# A helical minibinder against a Pseudoalteromonas SGNH/GDSL hydrolase

The site on this Pseudoalteromonas SGNH/GDSL hydrolase family protein posed a mixed chemical problem. A leucine-rich N-terminal stretch and exposed aromatic rings lay beside loops full of serine, asparagine and glutamine, so one 86-residue helical binder had to cover greasy surface while also satisfying polar groups. All structures and binding effects below are model predictions, and experiments could show something different.

Target sequence: MNKYTGLLCLSLLPTLLLGACGGSGGDGASDVDNQNSSEQNQPREGAADLVKNYIKPASLVVNSDVEHYQIAMVGNSHSSGLAPTLKHAIETMSPDKTVNVEVLGFGFTDNLIGDYEVVKRFTQPDTPWTHLIIQGQKYSQSMSKYYSTEATRQWVAMAKTHGATPILFPEHPQRGNTVEGGYVHGIHKSIAAAEPSCLAPIAKAWYGTIASRPELTLHAADGNHADSLGILLSSLVFTQIITGQSVDKGSTSIVAGVSPELQGELAQHAAQAIAEQPACPENI

Starting binder: SDDDDEELDEFLEFLDEYLDSLLWVLRKQGSGKAPRVKELLRWAERQMRDWQRRHRNGDSGGVDPDEEAERIIEEFQRGMRRILNS

Structure prediction before any mutation:
């Protein structure tokens, strides 16, 4: 861990979770005071203790057997931007079931594995998680450094020991970058080889859609983040992996202003990507 | 030293990537916090670049370089908490 980055990660992440979504603004101060006064005679439990405290591996949830999808996500803005549309996509495809999608933490997996509140939320939920979507890191923007894959492997292993099906989320390629998608998918494939996991073929779905429909706008103006169509496309990939269902042309629109026909076409690109790069191995 | 310069460059790149993600979320929320966070980031980058220049040239002024960098990061974090909790 870079010495400057380590100073930032411990303090900043909880504040972002509390301030951005209308969380309790007072908890941070009371926790600090309580920690200083009440823990002098007892070992302090940290994120690392929670990660090491295994429950025996449970049978992983099969997609067709659930009555309720309880889906956790860890990652940055690419994950938090996806979550509401993913929930709506699953609700549309599985109207007889209930679904919750919760972003547990905002940031990189290296930072989140050390965040006590994030790890506690995952390991000690009120309702058992059925799935964990894990956005792994790629490389620095300058390509001068690669981020470690160890924390992402730890999230995969922790999901499995808690009975949640892990799904690796390699982010979509930046606009105009025809190489990045395969490279980032390859990083996540190396993670899945070391710690077996489902792996979403996001880049494959994006490249297929761009090749077929180059006039569609999948990216926001910054060329990095997904716009509403890109968010929908990625959500349809995850929906098919999680539920086994694909949206046909007759389905209700998931995103306002997107016709059922266009949505069905995106669902076909999602299905084709999964057919070419199967998401889940037989044994996780 | 060259190792410290590399660590600082990596930190600033990490900070840019992290805050690009955060700024995106703040803009989507429409709370008006994104410009304030961006101003704070630019301040922090200027402080760390000035720090880097001084210590690359051996111009410490008698201040422990690690202490000075830590102080800048702590001030940045305080400002971030102030903005995000407002």
């Amino acid at each position: 861990m870079n010495k400057y980055t380590g100073l930032l990660c411990l303090s900043l992440l909880p504040t972002l979770l509390l301030g951005a979504c209308g969380g309790s603004g007072g908890d941070g101060a009371s926790d600090v005071d309580n920690q200083n006064s009440s823990e002098q005679n007892q070992p302090r439990e940290g994120a690392a203790d929670l990660v090491k405290n295994y429950i025996k591996p449970a049978s992983l949830v099969v997609n067709s057997d659930v009555e309720h999808y309880q889906i956790a996500m860890v990652g940055n803005s690419h994950s938090s931007g996806l979550a509401p549309t993913l929930k709506h996509a699953i609700e549309t495809m599985s109207p007889d079931k209930t679904v919750n999608v919760e972003v547990l933490g905002f940031g990189f997996t290296d930072n989140l594995i050390g965040d006590y509140e994030v790890v506690k939320r995952f390991t000690q939920p009120d309702t058992p998680w059925t799935h964990l979507i894990i956005q792994g890191q790629k490389y620095s923007q300058s390509m001068s450094k690669y981020y470690s894959t160890e924390a992402t492997r730890q999230w995969v292993a922790m999901a499995k020991t808690h009975g949640a099906t892990p799904i690796l989320f390699p982010e979509h390629p930046q606009r105009g970058n025809t190489v990045e998608g395969g490279y980032v998918h390859g990083i996540h494939k190396s993670i899945a080889a070391a710690e077996p996991s489902c792996l979403a073929p996001i880049a494959k779905a994006w490249y297929g859609t761009i090749a077929s429909r180059p006039e569609l706008t999948l990216h926001a103006a910054d060329g990095n983040h997904a716009d509403s169509l890109g968010i929908l496309l990625s959500s349809l990939v995850f929906t098919q992996i999680i539920t086994g269902q694909s949206v046909d042309k007759g389905s209700t629109s998931i995103v306002a202003g997107v016709s059922p026909e266009l949505q069905g076409e995106l669902a076909q690109h999602a299905a084709q990507a999964i057919a070419e790069q199967p998401a889940c191995p037989e044994n996780i | 030293s060259d190792d410290d310069d590399e660590e600082l460059d990596e930190f600033l790149e990490f900070l840019d990537e992290y805050l690009d993600s955060l700024l995106w979320v703040l803009r989507k929320q429409g709370s008006g916090k994104a410009p304030r966070v961006k101003e704070l980031l630019r301040w922090a980058e200027r402080q760390m670049r000035d720090w880097q220049r001084r210590h690359r040239n051996g111009d410490s002024g008698g201040v422990d370089p690690d202490e000075e960098a830590e102080r800048i990061i702590e001030e940045f974090q305080r400002g971030m908490r102030r903005i995000l909790n407002s």

Helix 1 of the binder ran along the site, while helices 2 and 3 met the target's N-terminal stretch. Each variant was compared with the parent sequence, meaning the best design up to that point. Mutations were always in the binder, and residues of the target are identified as such.

## Helix 1 along the N-terminal stretch and polar loops

F11→T was computed to be favorable. The phenylalanine had rested against target Y4, T5 and L8, whereas threonine touched target Y4 and L7 and hydrogen-bonded to target N2. Binder Y18 and Q29 also gained hydrogen bonds to the target backbone, though E10 and E13 lost polar contacts. The benefit may therefore have come from a resettling of the helix as much as from the new hydroxyl. This variant became the parent sequence.

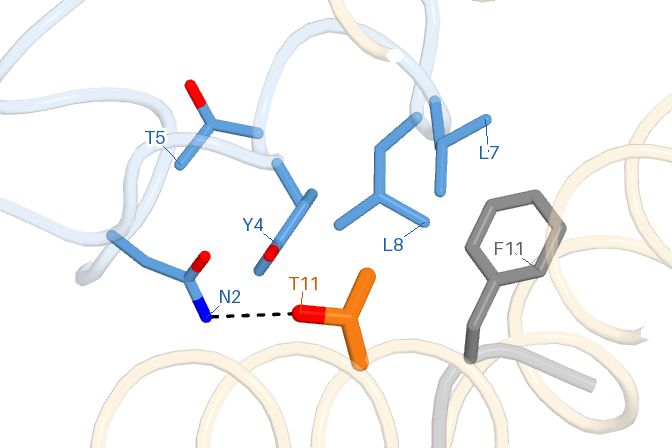
F11→T near target N2, Y4, T5, L7 and L8, with the old side chain gray, the new one orange and target residues blue. In every panel, a dashed line is a polar contact in that particular model; the text counts only contacts that most of the models share.

With E13→R/L26→K, computed binding went down sharply, and the complex could not be modelled reliably. Binder E13 had made no stable contact in this parent, while L26 had lain against target L16. Lysine may have suited that leucine poorly, or arginine may have been repelled by target K145, but the pairing left the cause open.

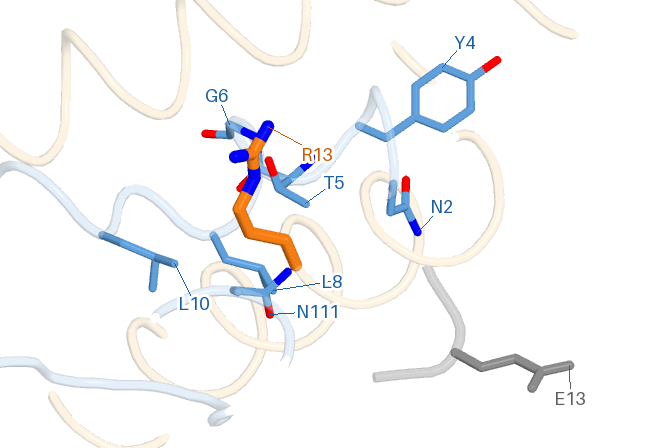
E13→R laid onto the parent's pose, with target N2, Y4, T5, L8 and N111.

E17→D/L41→F was predicted to be beneficial. Binder E17 had only grazed target F108. The shorter aspartate sat against target S140 and Q141 and hydrogen-bonded to the Q141 backbone and to Y147, much as glutamate had done in the starting design. F41, on helix 2, just brushed target L7, where leucine had made no lasting contact. The contacts pointed to the aspartate, although neither mutation was tested alone, and both were carried forward.

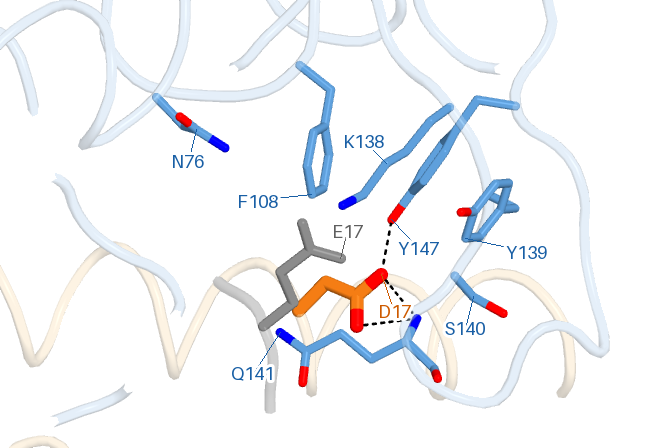
E17→D among target F108, S140, Q141 and Y147.

## The middle of helix 1 and the face of helix 3

D20→L/M80→Y was computed to be strongly unfavorable and gave no dependable binding pose. Binder D20 had been in marginal contact with target Q141, and M80 with target L12. Such light contacts explained little, though either larger side chain might have crowded the interface.

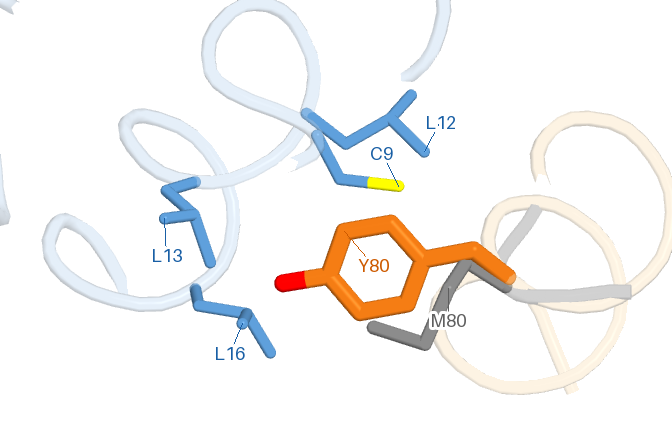
M80→Y superposed on the parent's pose, beside target C9, L12, L13 and L16.

Computed binding also fell steeply for W24→T/F76→W, which had no trustworthy placement on the target. Binder W24 had covered target S77 and H225, and F76 had leaned on target L7. Threonine offered far less surface than an indole, while tryptophan demanded more room than phenylalanine, and either could have been responsible.

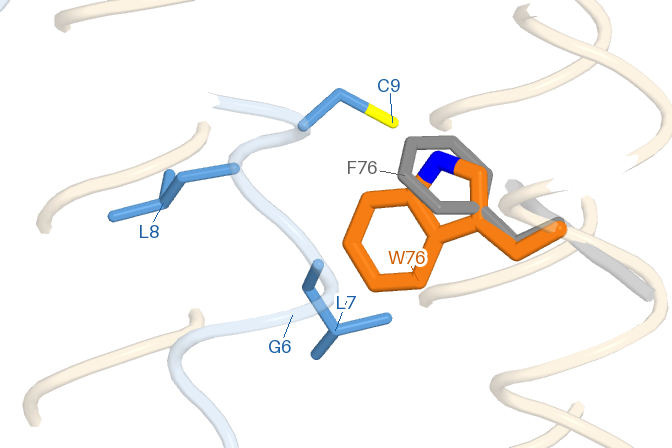
F76→W laid onto the parent's pose, next to target G6, L7, L8 and C9.

D17→N/Y18→E was predicted to be deleterious. Asparagine still hydrogen-bonded to target Q141, but lacked the aspartate's bonds to that residue's backbone and to target Y147. Binder Y18 had spread over target L8, F106, G107 and F108 and bonded to the L8 backbone, whereas glutamate reached only target L8 and L10. Putting a charge in place of a ring on this hydrophobic patch was plausibly costly, as was the weakened polar network at position 17.

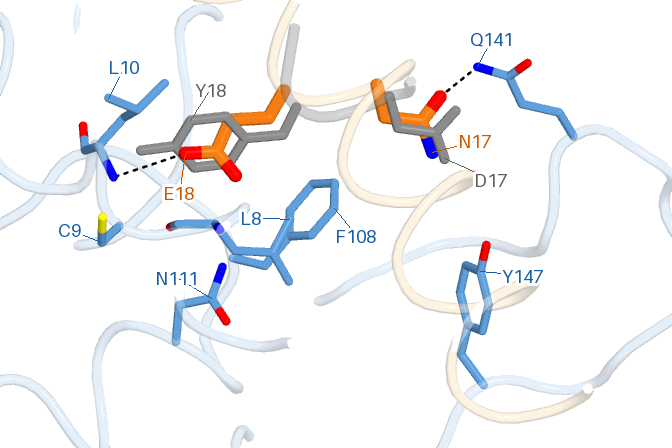
D17→N/Y18→E with target L8, L10, F108, Q141 and Y147.

For S21→Y/F76→K, computed binding dropped a long way and the pose became uncertain. Binder S21 had nestled against target N76, hydrogen-bonding to the backbone and side chain of target S77. Tyrosine was probably too large for so close an approach, and lysine was an unlikely partner for target L7, which F76 had touched.

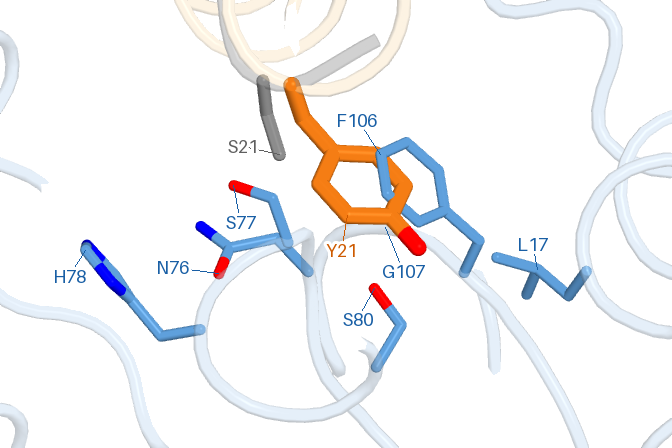
S21→Y placed on the parent's pose, near target N76, S77, H78 and F106.

T11→F/F14→E was predicted to be neutral, leaving the parent sequence in place. Binder F11 touched target L8 and gave up the threonine's hydrogen bond to target N2. At position 14, phenylalanine had lain on target K145 and Y147. Glutamate formed a salt bridge with that lysine and touched target F108 and Y147, but also came close to the like charge of target D110. Gains and losses may have cancelled.

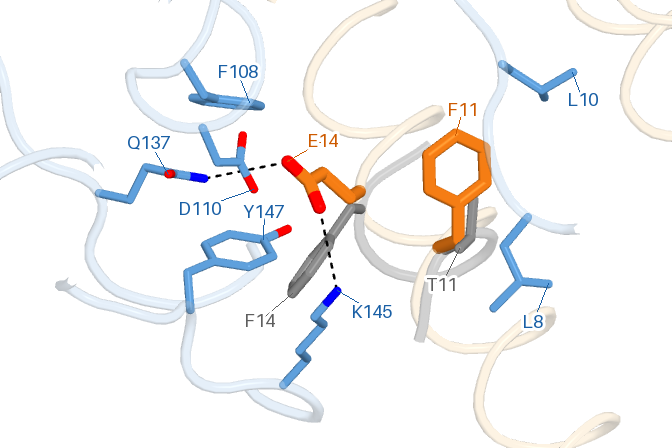
T11→F/F14→E with target L8, F108, D110, K145 and Y147.

L8→Y/L22→W was computed to be highly unfavorable, with no credible docked arrangement. Binder L8 had contacted target Y4, and L22 had fitted against target L13 and F106. Both replacements were bulky aromatics, suggesting that at least one of these spaces had little room to spare.

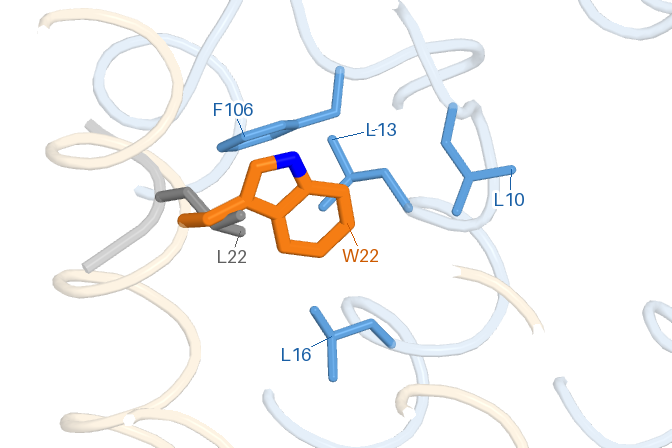
L22→W beside target L10, L13, L16 and F106.

## The rim of the site and the H225 loop

D20→Y on its own sent computed binding far down and left the binder without a well-defined pose. The aspartate had only skimmed target Q141, so little direct contact was lost. Since leucine here had also been part of a strongly unfavorable variant, this polar region seemed to disfavor larger, more hydrophobic side chains.

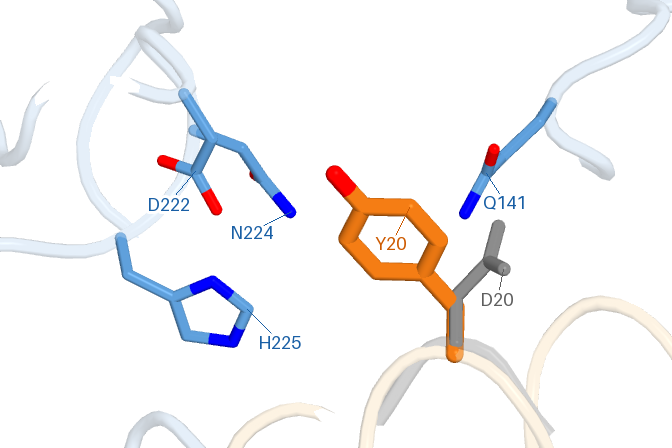
D20→Y laid onto the parent's pose, with target Q141, D222, N224 and H225.

E74→Q was predicted to be neutral and was not kept. Neither side chain at this helix 3 position made a persistent contact with the target, consistent with its charge mattering little.

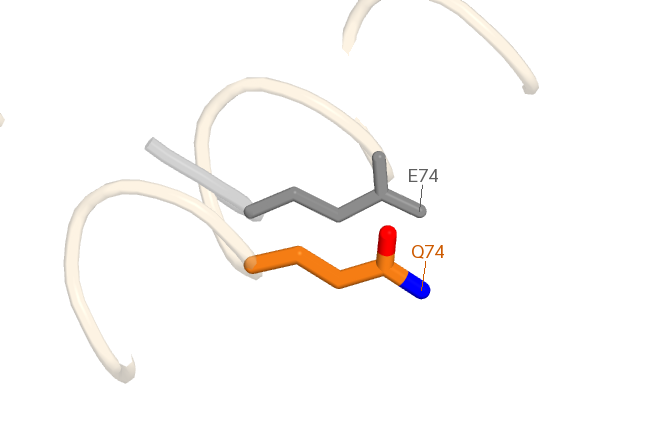
E74→Q, with no target residue close enough to be drawn.

Computed binding went down with W24→H. Histidine still touched target H225 and added a hydrogen bond to it, but lost the tryptophan's contact with target S77, while binder S21 slipped away from target N76. Together with the earlier threonine variant, this suggested that broad coverage was worth more here than an extra polar bond.

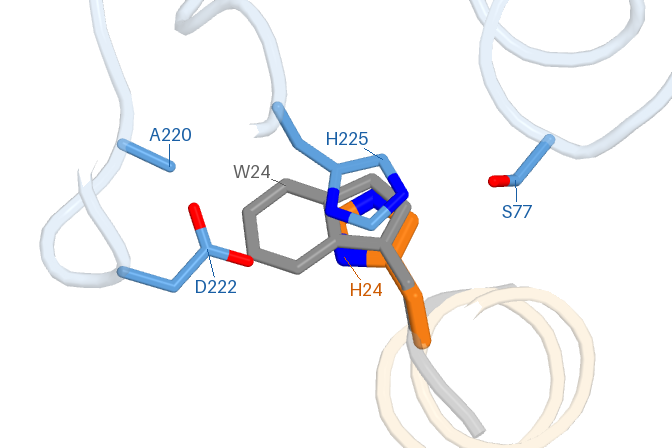
W24→H near target S77, A220, D222 and H225.

## The aromatic patch and its flanking residues

Y18→V/R81→I was predicted to be severely deleterious, and no reliable complex emerged. Valine could hardly have matched the tyrosine's reach across target L8 and F106 to F108, or its backbone hydrogen bond. Binder R81 had made only glancing contact with target L12, so position 18 was the likelier cause, though it was not isolated.

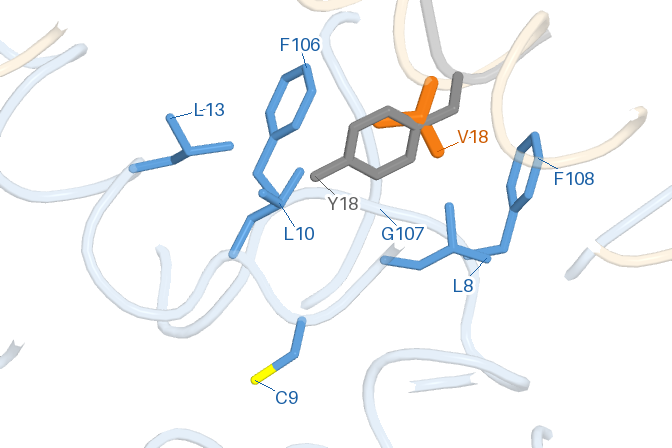
Y18→V with target L8, L10, F106, G107 and F108.

For E13→K/D17→T, computed binding fell heavily and the binder's position was unresolved. In this parent, binder E13 hydrogen-bonded to target S142 and S144 and lay against target K145, while D17 held the target's Q141 backbone and Y147. The variant removed both carboxylates from that loop and, like the earlier arginine, probably put a positive charge near the target lysine.

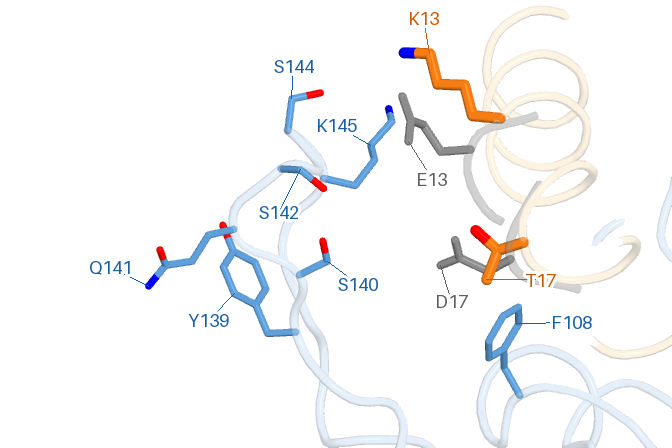
E13→K/D17→T along target S140, Q141, S142, S144 and K145.

L8→Y/S21→H was computed to be very unfavorable, again without a convincing pose. It replaced the leucine beside target Y4 and the small serine bonded to target S77. Every variant with a ring at binder position 8 or 21 had fared badly, which fitted crowding, but neither position was ever mutated alone.

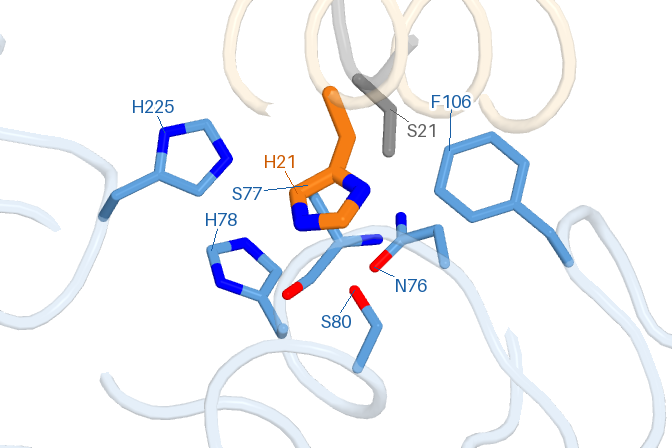
S21→H superposed on the parent's pose, near target N76, S77, H78 and H225.

T11→F/E45→K was predicted to be strongly beneficial. The restored phenylalanine lay against target Y4 and T5, and binder E10 took over hydrogen bonding to target N2 while also reaching target Y147. Position 45, on helix 2, had no stable target contact with either side chain. The contacts did not explain the size of the gain, since threonine had earlier been preferred at position 11. The ring's value may have depended on the surrounding sequence, or K45 may have acted indirectly. Both mutations entered the parent sequence.

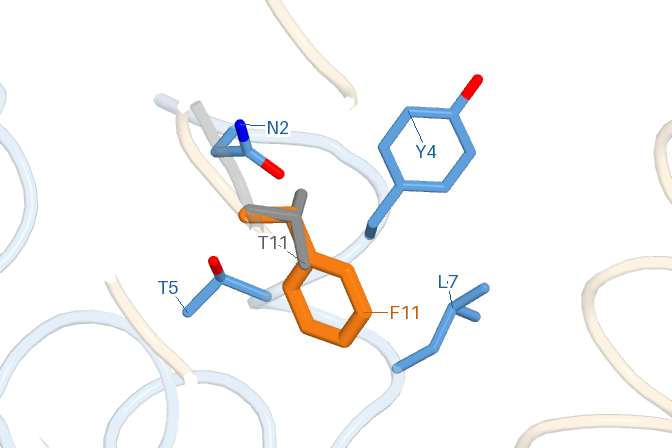
T11→F beside target N2, Y4, T5 and L7.

With F14→E/D17→E, computed binding went down greatly. Binder F14 had by then been surrounded by target T5, L8, F108, N111 and Y147, and glutamate exchanged all of this for a salt bridge with target K138. E17 lost the aspartate's hydrogen bonds and merely grazed target F108. Glutamate at position 14 had appeared in a neutral variant before, so the cost here may have reflected the more enclosed setting, the loss of D17, or both.

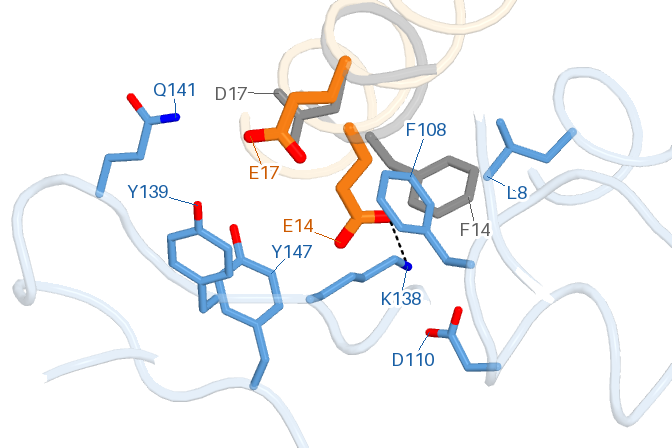
F14→E/D17→E with target L8, F108, K138, Q141 and Y147.

## The resulting interface

The best design was the T11→F/E45→K variant, which had a confidently modelled interface and much better computed binding than the starting design. Because position 11 had returned to phenylalanine, its net mutations were E17→D/L41→F/E45→K.

Final binder: SDDDDEELDEFLEFLDDYLDSLLWVLRKQGSGKAPRVKELFRWAKRQMRDWQRRHRNGDSGGVDPDEEAERIIEEFQRGMRRILNS

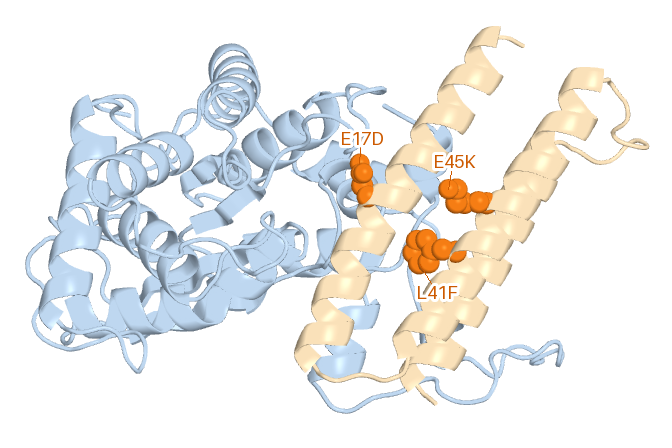
The whole final complex, with the target pale blue, the binder pale orange and side chains that differ from the start as orange spheres.

The predictions favored a binder whose helix 1 alternated broad rings with compact polar groups. F14 and Y18 covered the hydrophobic patch around target F106 and F108, and W24 spanned target S77 and H225. Acidic E13 and D17 suited the loop from target S140 to Y147, with D20 beside target Q141 and a small S21 bonded to target S77. F11 lay on target Y4 and T5, although its advantage depended on context, and hydrophobic I73, F76, M80 and L84 on helix 3 lined the target's leucine-rich stretch.

The clearest things to avoid, each supported by a single mutation, were a bulky ring at binder position 20 and a smaller ring at position 24. Paired mutations also argued, less directly, against positive charge at 13, replacing D17 or Y18, enlarging 8, 21 or 22, and putting tryptophan or lysine at 76.